The target was a YHS domain protein from Planctomycetota.

Target sequence: MFQQTTKSPFKRPLGFAVVALSVFVTASHSAHAQSGTRTARPKAKPPARAAAGGSQSRTAPATVALDGYCAVCVIEMKKWVPGKPEYQVTYDGKTYLFPNEEQKQMFVSDPAKYTPAMGGDCTVCSVKMGQTMPGKVQFPVLYGNRLFLFPGEEQKREFLQSPETYANVDLAFDGKCSVCRVEMNQEIQGDPGIATVYQGMRYLFPGDEQRQMFLANPAKYAMPSGRTGK

Starting design, an 87-residue minibinder: SEEEERKRRIEILREILRILRRIKNELERILRKLERELKMLEASGDNSKKTRRRIRRIERMIERVEERIDIVSELMFQVFQMLEELR

This is the structural model for those sequences.
Amino acid sequence: MFQQTTKSPFKRPLGFAVVALSVFVTASHSAHAQSGTRTARPKAKPPARAAAGGSQSRTAPATVALDGYCAVCVIEMKKWVPGKPEYQVTYDGKTYLFPNEEQKQMFVSDPAKYTPAMGGDCTVCSVKMGQTMPGKVQFPVLYGNRLFLFPGEEQKREFLQSPETYANVDLAFDGKCSVCRVEMNQEIQGDPGIATVYQGMRYLFPGDEQRQMFLANPAKYAMPSGRTGK
Amino acid sequence: SEEEERKRRIEILREILRILRRIKNELERILRKLERELKMLEASGDNSKKTRRRIRRIERMIERVEERIDIVSELMFQVFQMLEELR
């Protein structure tokens, strides 16, 4: 019986294993890949500290997400690339840094696509302990083209053993459009490609009109606490 | 001039990156479709030999698509590094 193997792809997310691309190649002019390797090395210090320390305002500065690593680069290229202070976006209370304008514009065009689950807080911790605990870039998981962070190896391992248990804890209203419920009293399934993040929770919509209505007055349509475990 | 040649090389690499991104997006679309079909078959409760064979086939297709996504992601990173060196 294959039921044990049919459960496996999402419960044993070895499919998220980064496959080093040894096959890939000598065919390009990147016989100079050695110089590319040198530029791939991060600078001696993470740029995130510089960005966080440079913000001076009368309001509290937004927290620097992902220790200043580029959220777009993790999703698109599966690489931790340090961002720079001159290329930044504040989204859902966090400041995201990017290595250049192009990566920044990719984020701006669809921020919900690149934002880590629960804004980088541990989904396992939320489910098992009802606690808001920040994750760390040292303990990441890519699952379902989304980034999850954990405070330690134990929580990361727990996620990997049962990803379906934890992967959608940030999904408000089980993916149903909150604007549609309030305005039309209808339960309409949102489109994963039409989303926004508000207070760490992910909201889906059937169209951009509903998303814009949410953005104009999030408190009217959002969950009362913004997080399910609160 | 060297500046004009540098700008031309940057634009070529940007085009390559755009193409790679389109390929990755298509692969991700295929992966999502396969994952949805797998979930439906697993939820059906059908234990027939035909259904078990289909599930195994889909699982292998998912694995192959994931490997191709990883390949494209690494290609994108190599092009990204070339762009960063020219900028």

All structures and binding outcomes here are computed predictions, not measurements.

The first round made the binder swaps E28D+S73A. E28 had grazed target N145, while S73 lay against target M77 and K78 and hydrogen-bonded to the backbone of target E76. Predicted binding improved, and this became the running best. In a different pose, the shorter D28 hydrogen-bonded to N145, and A73 kept the packing without the backbone bond. Either swap, or the new pose, could have been responsible.

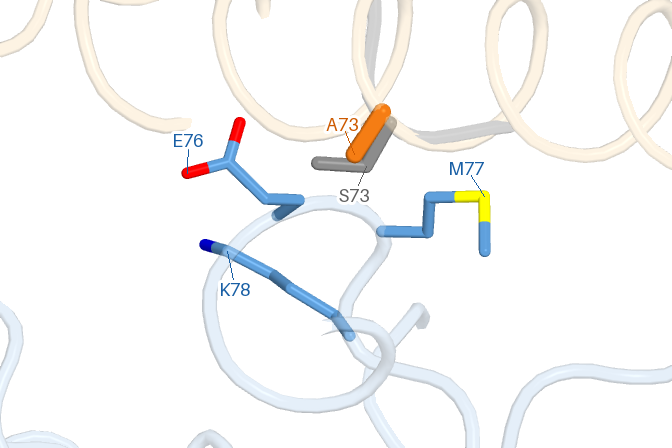
S73A near target E76, M77 and K78, with the old side chain gray, the new one orange and target residues blue. These views use one predicted model apiece and draw its polar contacts as dashes; a bond that most other predictions lack is treated as absent in the text.

Round 2 tried F77M+F80K. Binder F77 had rested on target M77 and K79, and binder F80 on target M77, V81, P99 and Q103. Predicted affinity decreased sharply, and the model could not place the variant reliably. Removing both rings, and putting a charge on a largely nonpolar patch, probably dismantled the center of the interface.

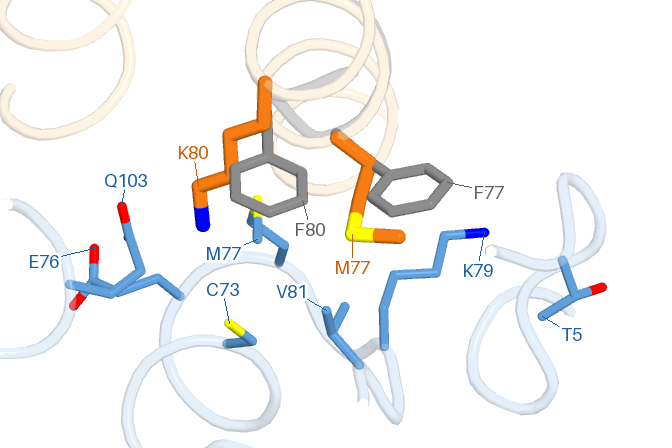
F77M+F80K laid onto the earlier pose, near target M77, K79, V81 and Q103.

In round 3, R18K+E63D changed a residue with no consistent target contact and one that brushed target F16. Predicted binding was unchanged. K18 stayed free, D63 brushed target S22, and binder R21 lost its salt bridge to target E76 as the pose shifted. Both swaps preserved charge at positions that apparently contributed little.

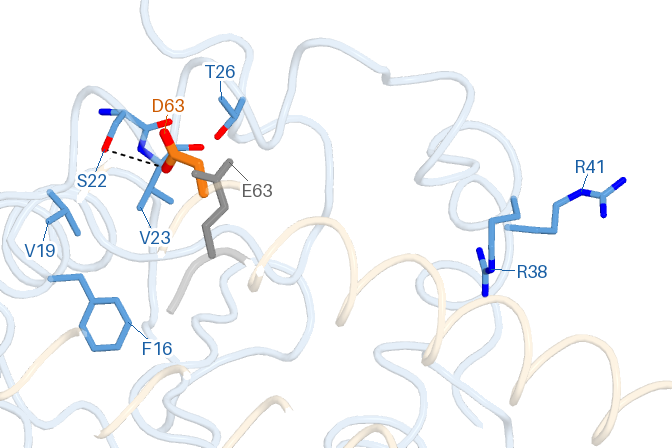
E63D with target F16, V19 and S22.

Round 4 combined D28E+E59K+D70E. Binder D28 had hydrogen-bonded to target N145, E59 had no lasting contact, and D70 formed a salt bridge with target K78. The variant scored level with the running best. E28 only grazed N145, K59 remained free, and E70 kept the bridge while also packing against K78. Either acid seemed able to serve that lysine, though small gains and losses may have cancelled.

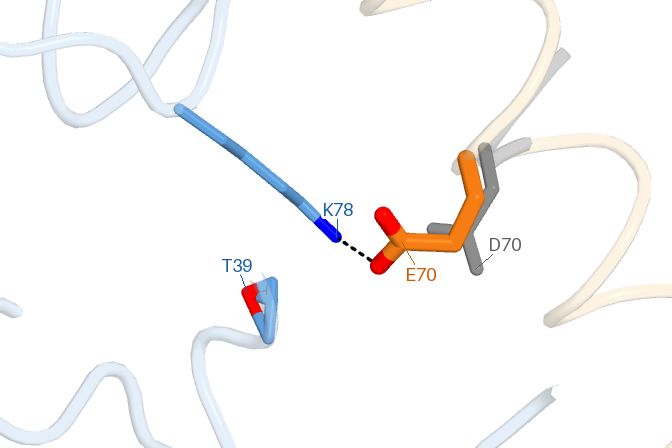
D70E with target K78 and T39.

R14F+E35R followed in round 5. Binder R14 had packed against target E102 and paired with its charge, while E35 had no regular partner. Predicted affinity held steady. F14 kept the packing without the bridge, and R35 skimmed target Y143 and G144. Elsewhere, binder K24 gained a hydrogen bond to target N145, and binder R87 settled against target N100. The bridge was either dispensable or offset by these additions.

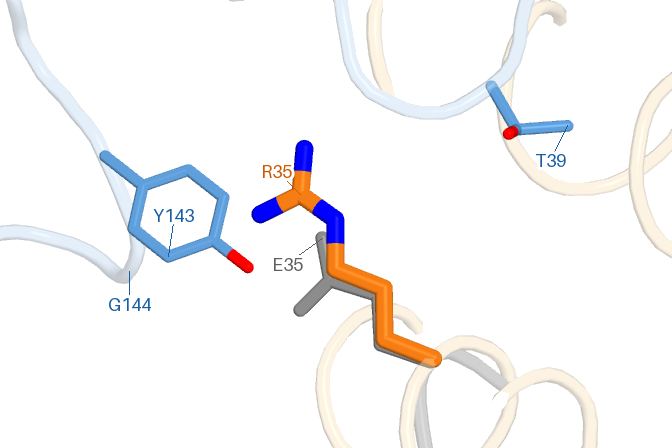
E35R with target Y143 and G144.

Round 6 tested E63K alone, at the residue that brushed target F16. The charge reversal left predicted binding where it was. The pose differed and K63 found no stable partner, suggesting that charge mattered little here.

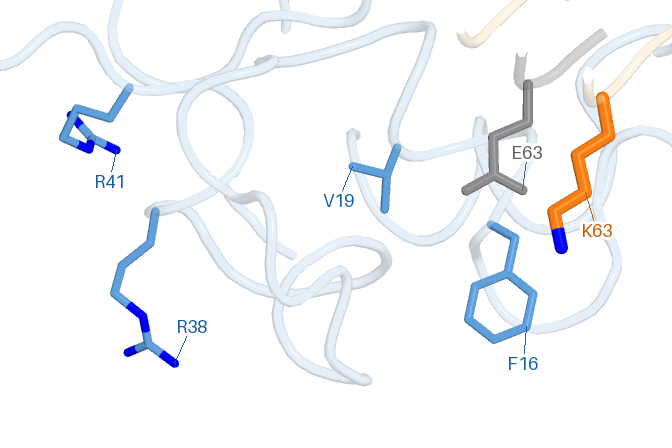
E63K with target F16, V19, R38 and R41.

Round 7 made R14L+E63L, replacing the binder's salt-bridge partner for target E102 and its light contact with target F16. The design scored on a par with the running best. L14 hardly reached E102, L63 had no consistent contact, and binder R21 lost its bridge to target E76. Neither bridge appeared essential.

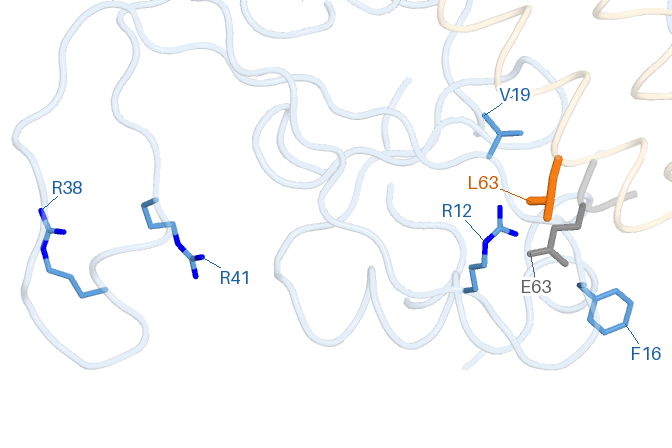
E63L with target F16, V19, R38 and R41.

The only swap in round 8 was L17F, at a leucine that had made no sustained contact with the target. Predicted affinity increased, making this the running best. F17 packed against target M77 and M106. With a shift in pose, binder R21 also hydrogen-bonded to target Y114 and approached the similarly charged target K113. The larger ring probably filled space that leucine could not, and flexible methionine side chains make good partners for aromatic rings.

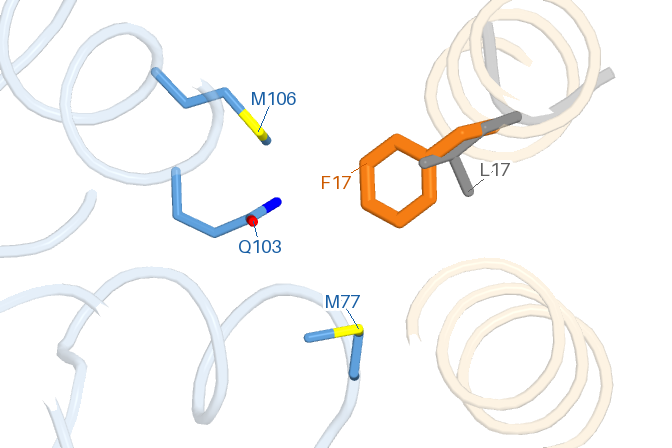
L17F with target M77, Q103 and M106.

Round 9 introduced I62Y+F80M+E84R. Binder I62 had no regular contact, F80 covered target M77, V81, P99 and Q103, and E84 hydrogen-bonded to target N100. The variant scored below the running best. Y62 stayed free, M80 kept most of the packing but lost P99, and R84 merely grazed V81. Binder R21 also lost its bonds to target E76 and Y114, and binder D28 drew near the negative E76. Poorer packing at 80 and the missing N100 bond were plausible causes, but could not be separated.

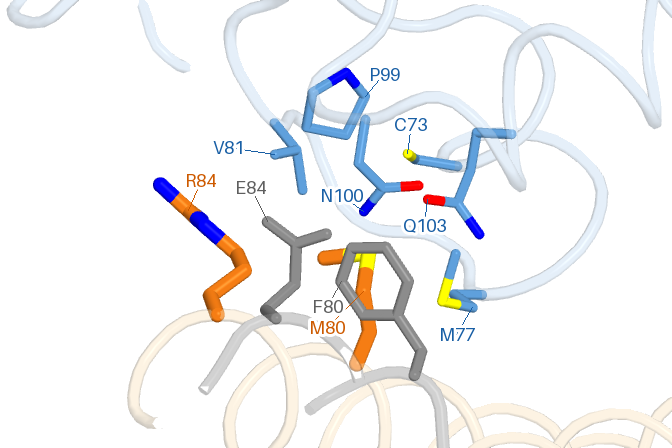
F80M+E84R with target M77, V81, P99, N100 and Q103.

Round 10 brought R21L+R32Y+E63D. Binder R21 had bridged to target E76, packed on target M106 and hydrogen-bonded to target Y114, while sitting near the positive target K113. Neither R32 nor E63 had a persistent contact. Predicted binding improved, and all three swaps entered the running best. L21 packed against E76 and M106, Y32 lay on target P192, and D63 stayed free, although binder D28 moved near the like charge of E76. Relief of repulsion with K113 and the new ring-on-proline contact could each have helped. D63 was the least likely contributor, given the earlier indifference at that position.

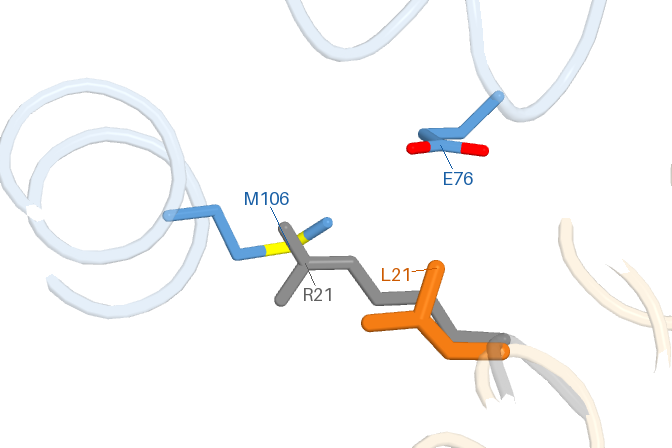
R21L with target E76 and M106.

In round 11, I12W+N25D replaced an isoleucine with no steady partner and an asparagine hydrogen-bonded to target K113. There was no real change in predicted affinity. W12 did not engage the target. D25 formed a salt bridge with K113 but also sat near target E76, so attraction and repulsion may have balanced.

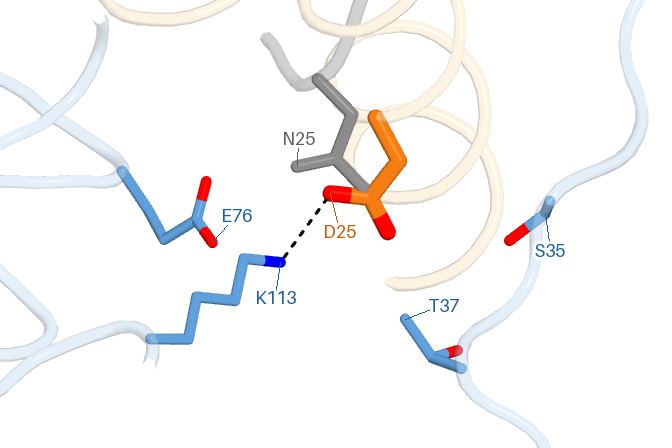
N25D with target E76 and K113.

Round 12 applied R14Y+R68M+A73G. Binder R14 had paired with target E102, R68 had no lasting contact, and A73 packed against target M77 and K78. Predicted binding was reduced. Y14 packed on and hydrogen-bonded to E102, M68 remained free, and G73 only skimmed target E76 and M77. Since position 14 had tolerated other swaps, glycine was the likeliest cause, though it was not tested alone. It removes a packing methyl group and tends to destabilize helices.

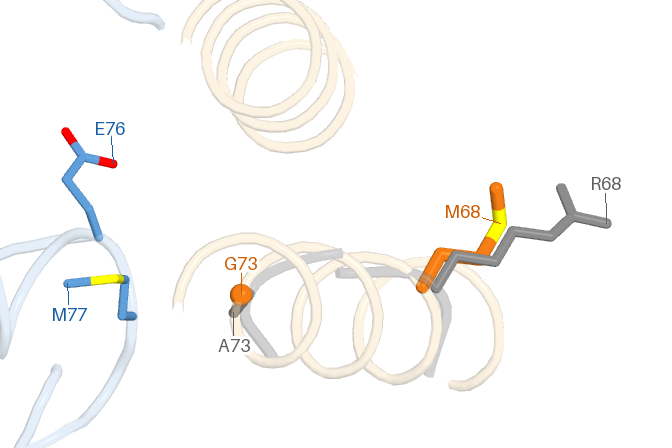
R68M+A73G, with target E76 and M77 drawn.

Round 13 made the single swap I12F, where the binder had no consistent target contact. The result scored about even with the running best. Like tryptophan, phenylalanine found no partner there, so extra bulk seemed of little use at this position.

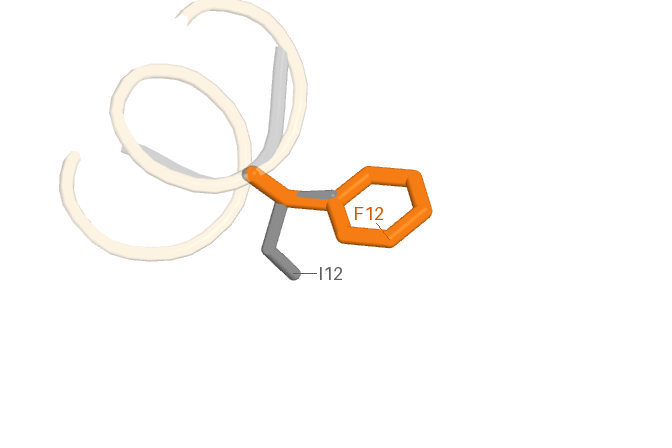
I12F, with no target residue close enough to draw.

Round 14 paired K39R+A73S. Binder K39 had packed against target E164 and formed a salt bridge with it, and A73 rested on target M77 and K78. Predicted affinity stayed the same. R39 reproduced the lysine's contacts, while S73 kept the packing and regained the hydrogen bond to the backbone of target E76. Both replacements apparently did the same job as their predecessors.

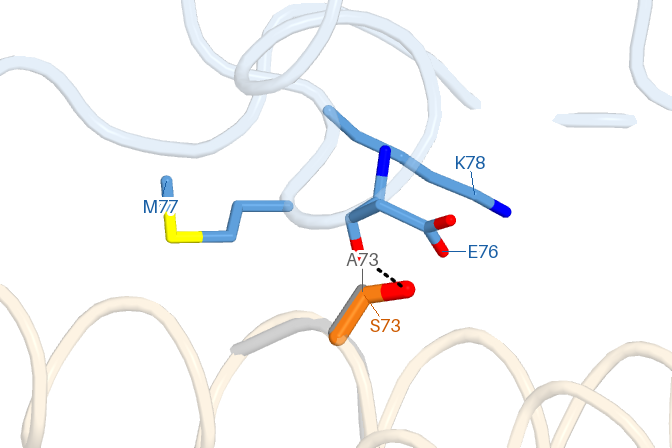
A73S with target E76, M77 and K78.

A73V+F80S+E84Y made up round 15. Binder A73 had touched target M77 and K78, F80 covered the patch around target V81 and P99, and E84 bonded to target N100. The variant scored far below the running best, with no trustworthy pose from which to read contacts. Serine was probably too small and polar to replace the ring, although valine crowding or loss of E84 could have contributed.

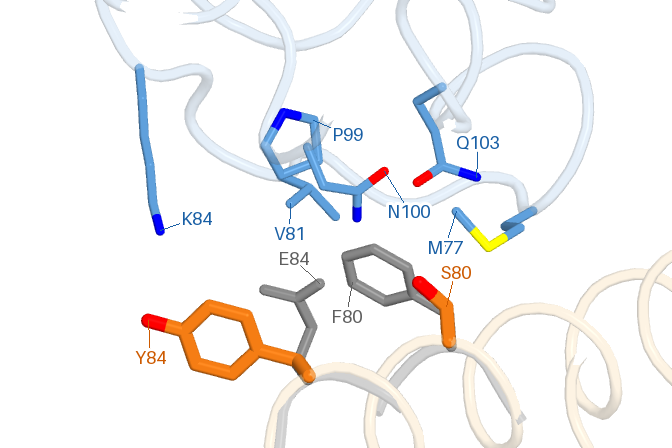
F80S+E84Y laid onto the earlier pose, near target M77, V81, P99, N100 and Q103.

Round 16 isolated A73S, at the alanine lying against target M77 and K78. Predicted binding was unchanged. Serine again kept the packing and bonded to the backbone of target E76, so the two small residues looked interchangeable. This cast doubt on S73A as the source of the first round's gain, but reversing E28D alongside other swaps had not hurt either, leaving that gain unexplained.

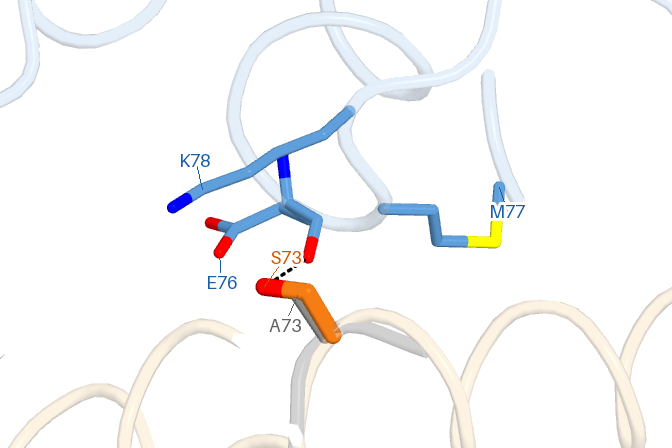
A73S beside target E76, M77 and K78.

Round 17 tried R68D+F77H+F80E. Binder R68 had no regular partner, F77 packed on target M77 and K79, and F80 on target M77, V81, P99 and Q103. Predicted affinity decreased steeply. In a different pose, D68 stayed free and H77 still touched M77 and K79. E80 traded its packing for hydrogen bonds to target N100 and Q103, close to the like-charged target E102. Those polar contacts probably could not replace a buried ring, though the other swaps may have shared the blame.

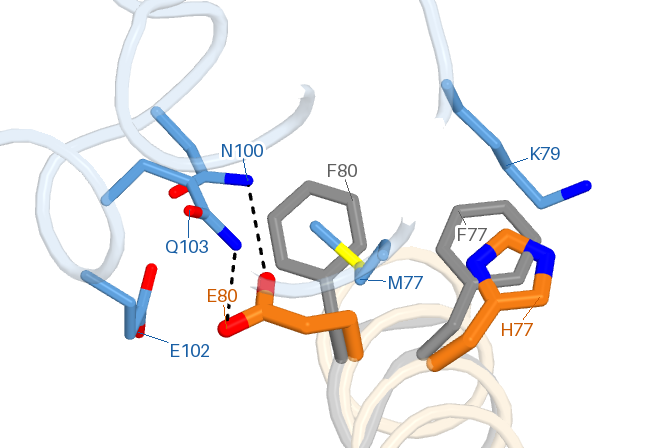
F77H+F80E with target M77, K79, N100, E102 and Q103.

The best design overall came from round 10 and carried L17F+R21L+E28D+R32Y+E63D+S73A. It scored far above the starting design, with a confidently modelled interface.

Final sequence: SEEEERKRRIEILREIFRILLRIKNELDRILYKLERELKMLEASGDNSKKTRRRIRRIERMIDRVEERIDIVAELMFQVFQMLEELR

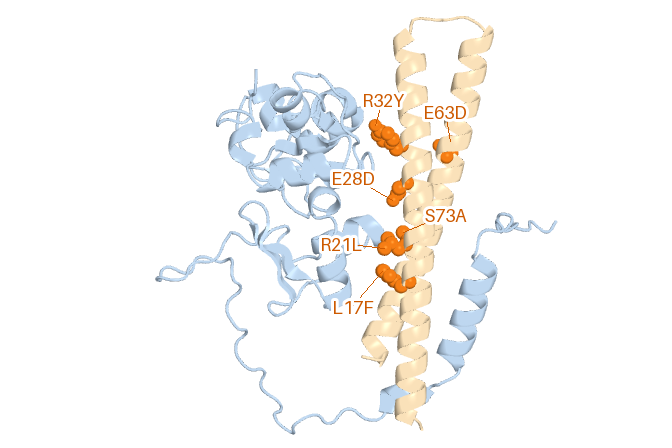
The final complex, with the target pale blue, the binder pale orange and side chains that differ from the start as orange spheres.

The predictions favor a binder that surrounds target M77 with nonpolar side chains, supplied here by binder F17, A73, M76, F77 and F80. F17, which also reached target M106, was the only swap shown to improve predicted binding on its own. F80 extended the packing over target V81, P99 and Q103. Every variant that replaced it scored lower, as did both that replaced F77, although these swaps always came with others. Position 73 suited a small residue, alanine or serine. Leucine at 21 against target E76 and M106, and tyrosine at 32 against target P192, were favored as part of one combination.

Around this core, the best model paired binder K24 with target E76, binder K39 with target E164, binder D70 and E74 with target K78 and K79, and binder R14 and R87 with target E102. Binder N25, D28 and E84 hydrogen-bonded to target K113, N145 and N100, respectively. Swaps at 14, 25, 28, 39 and 70 could be accommodated, and positions 12 and 63 seemed indifferent. The predictions argue most strongly against small or charged residues in place of F80, and more tentatively against polar replacements for F77, glycine or valine at 73, and giving up E84.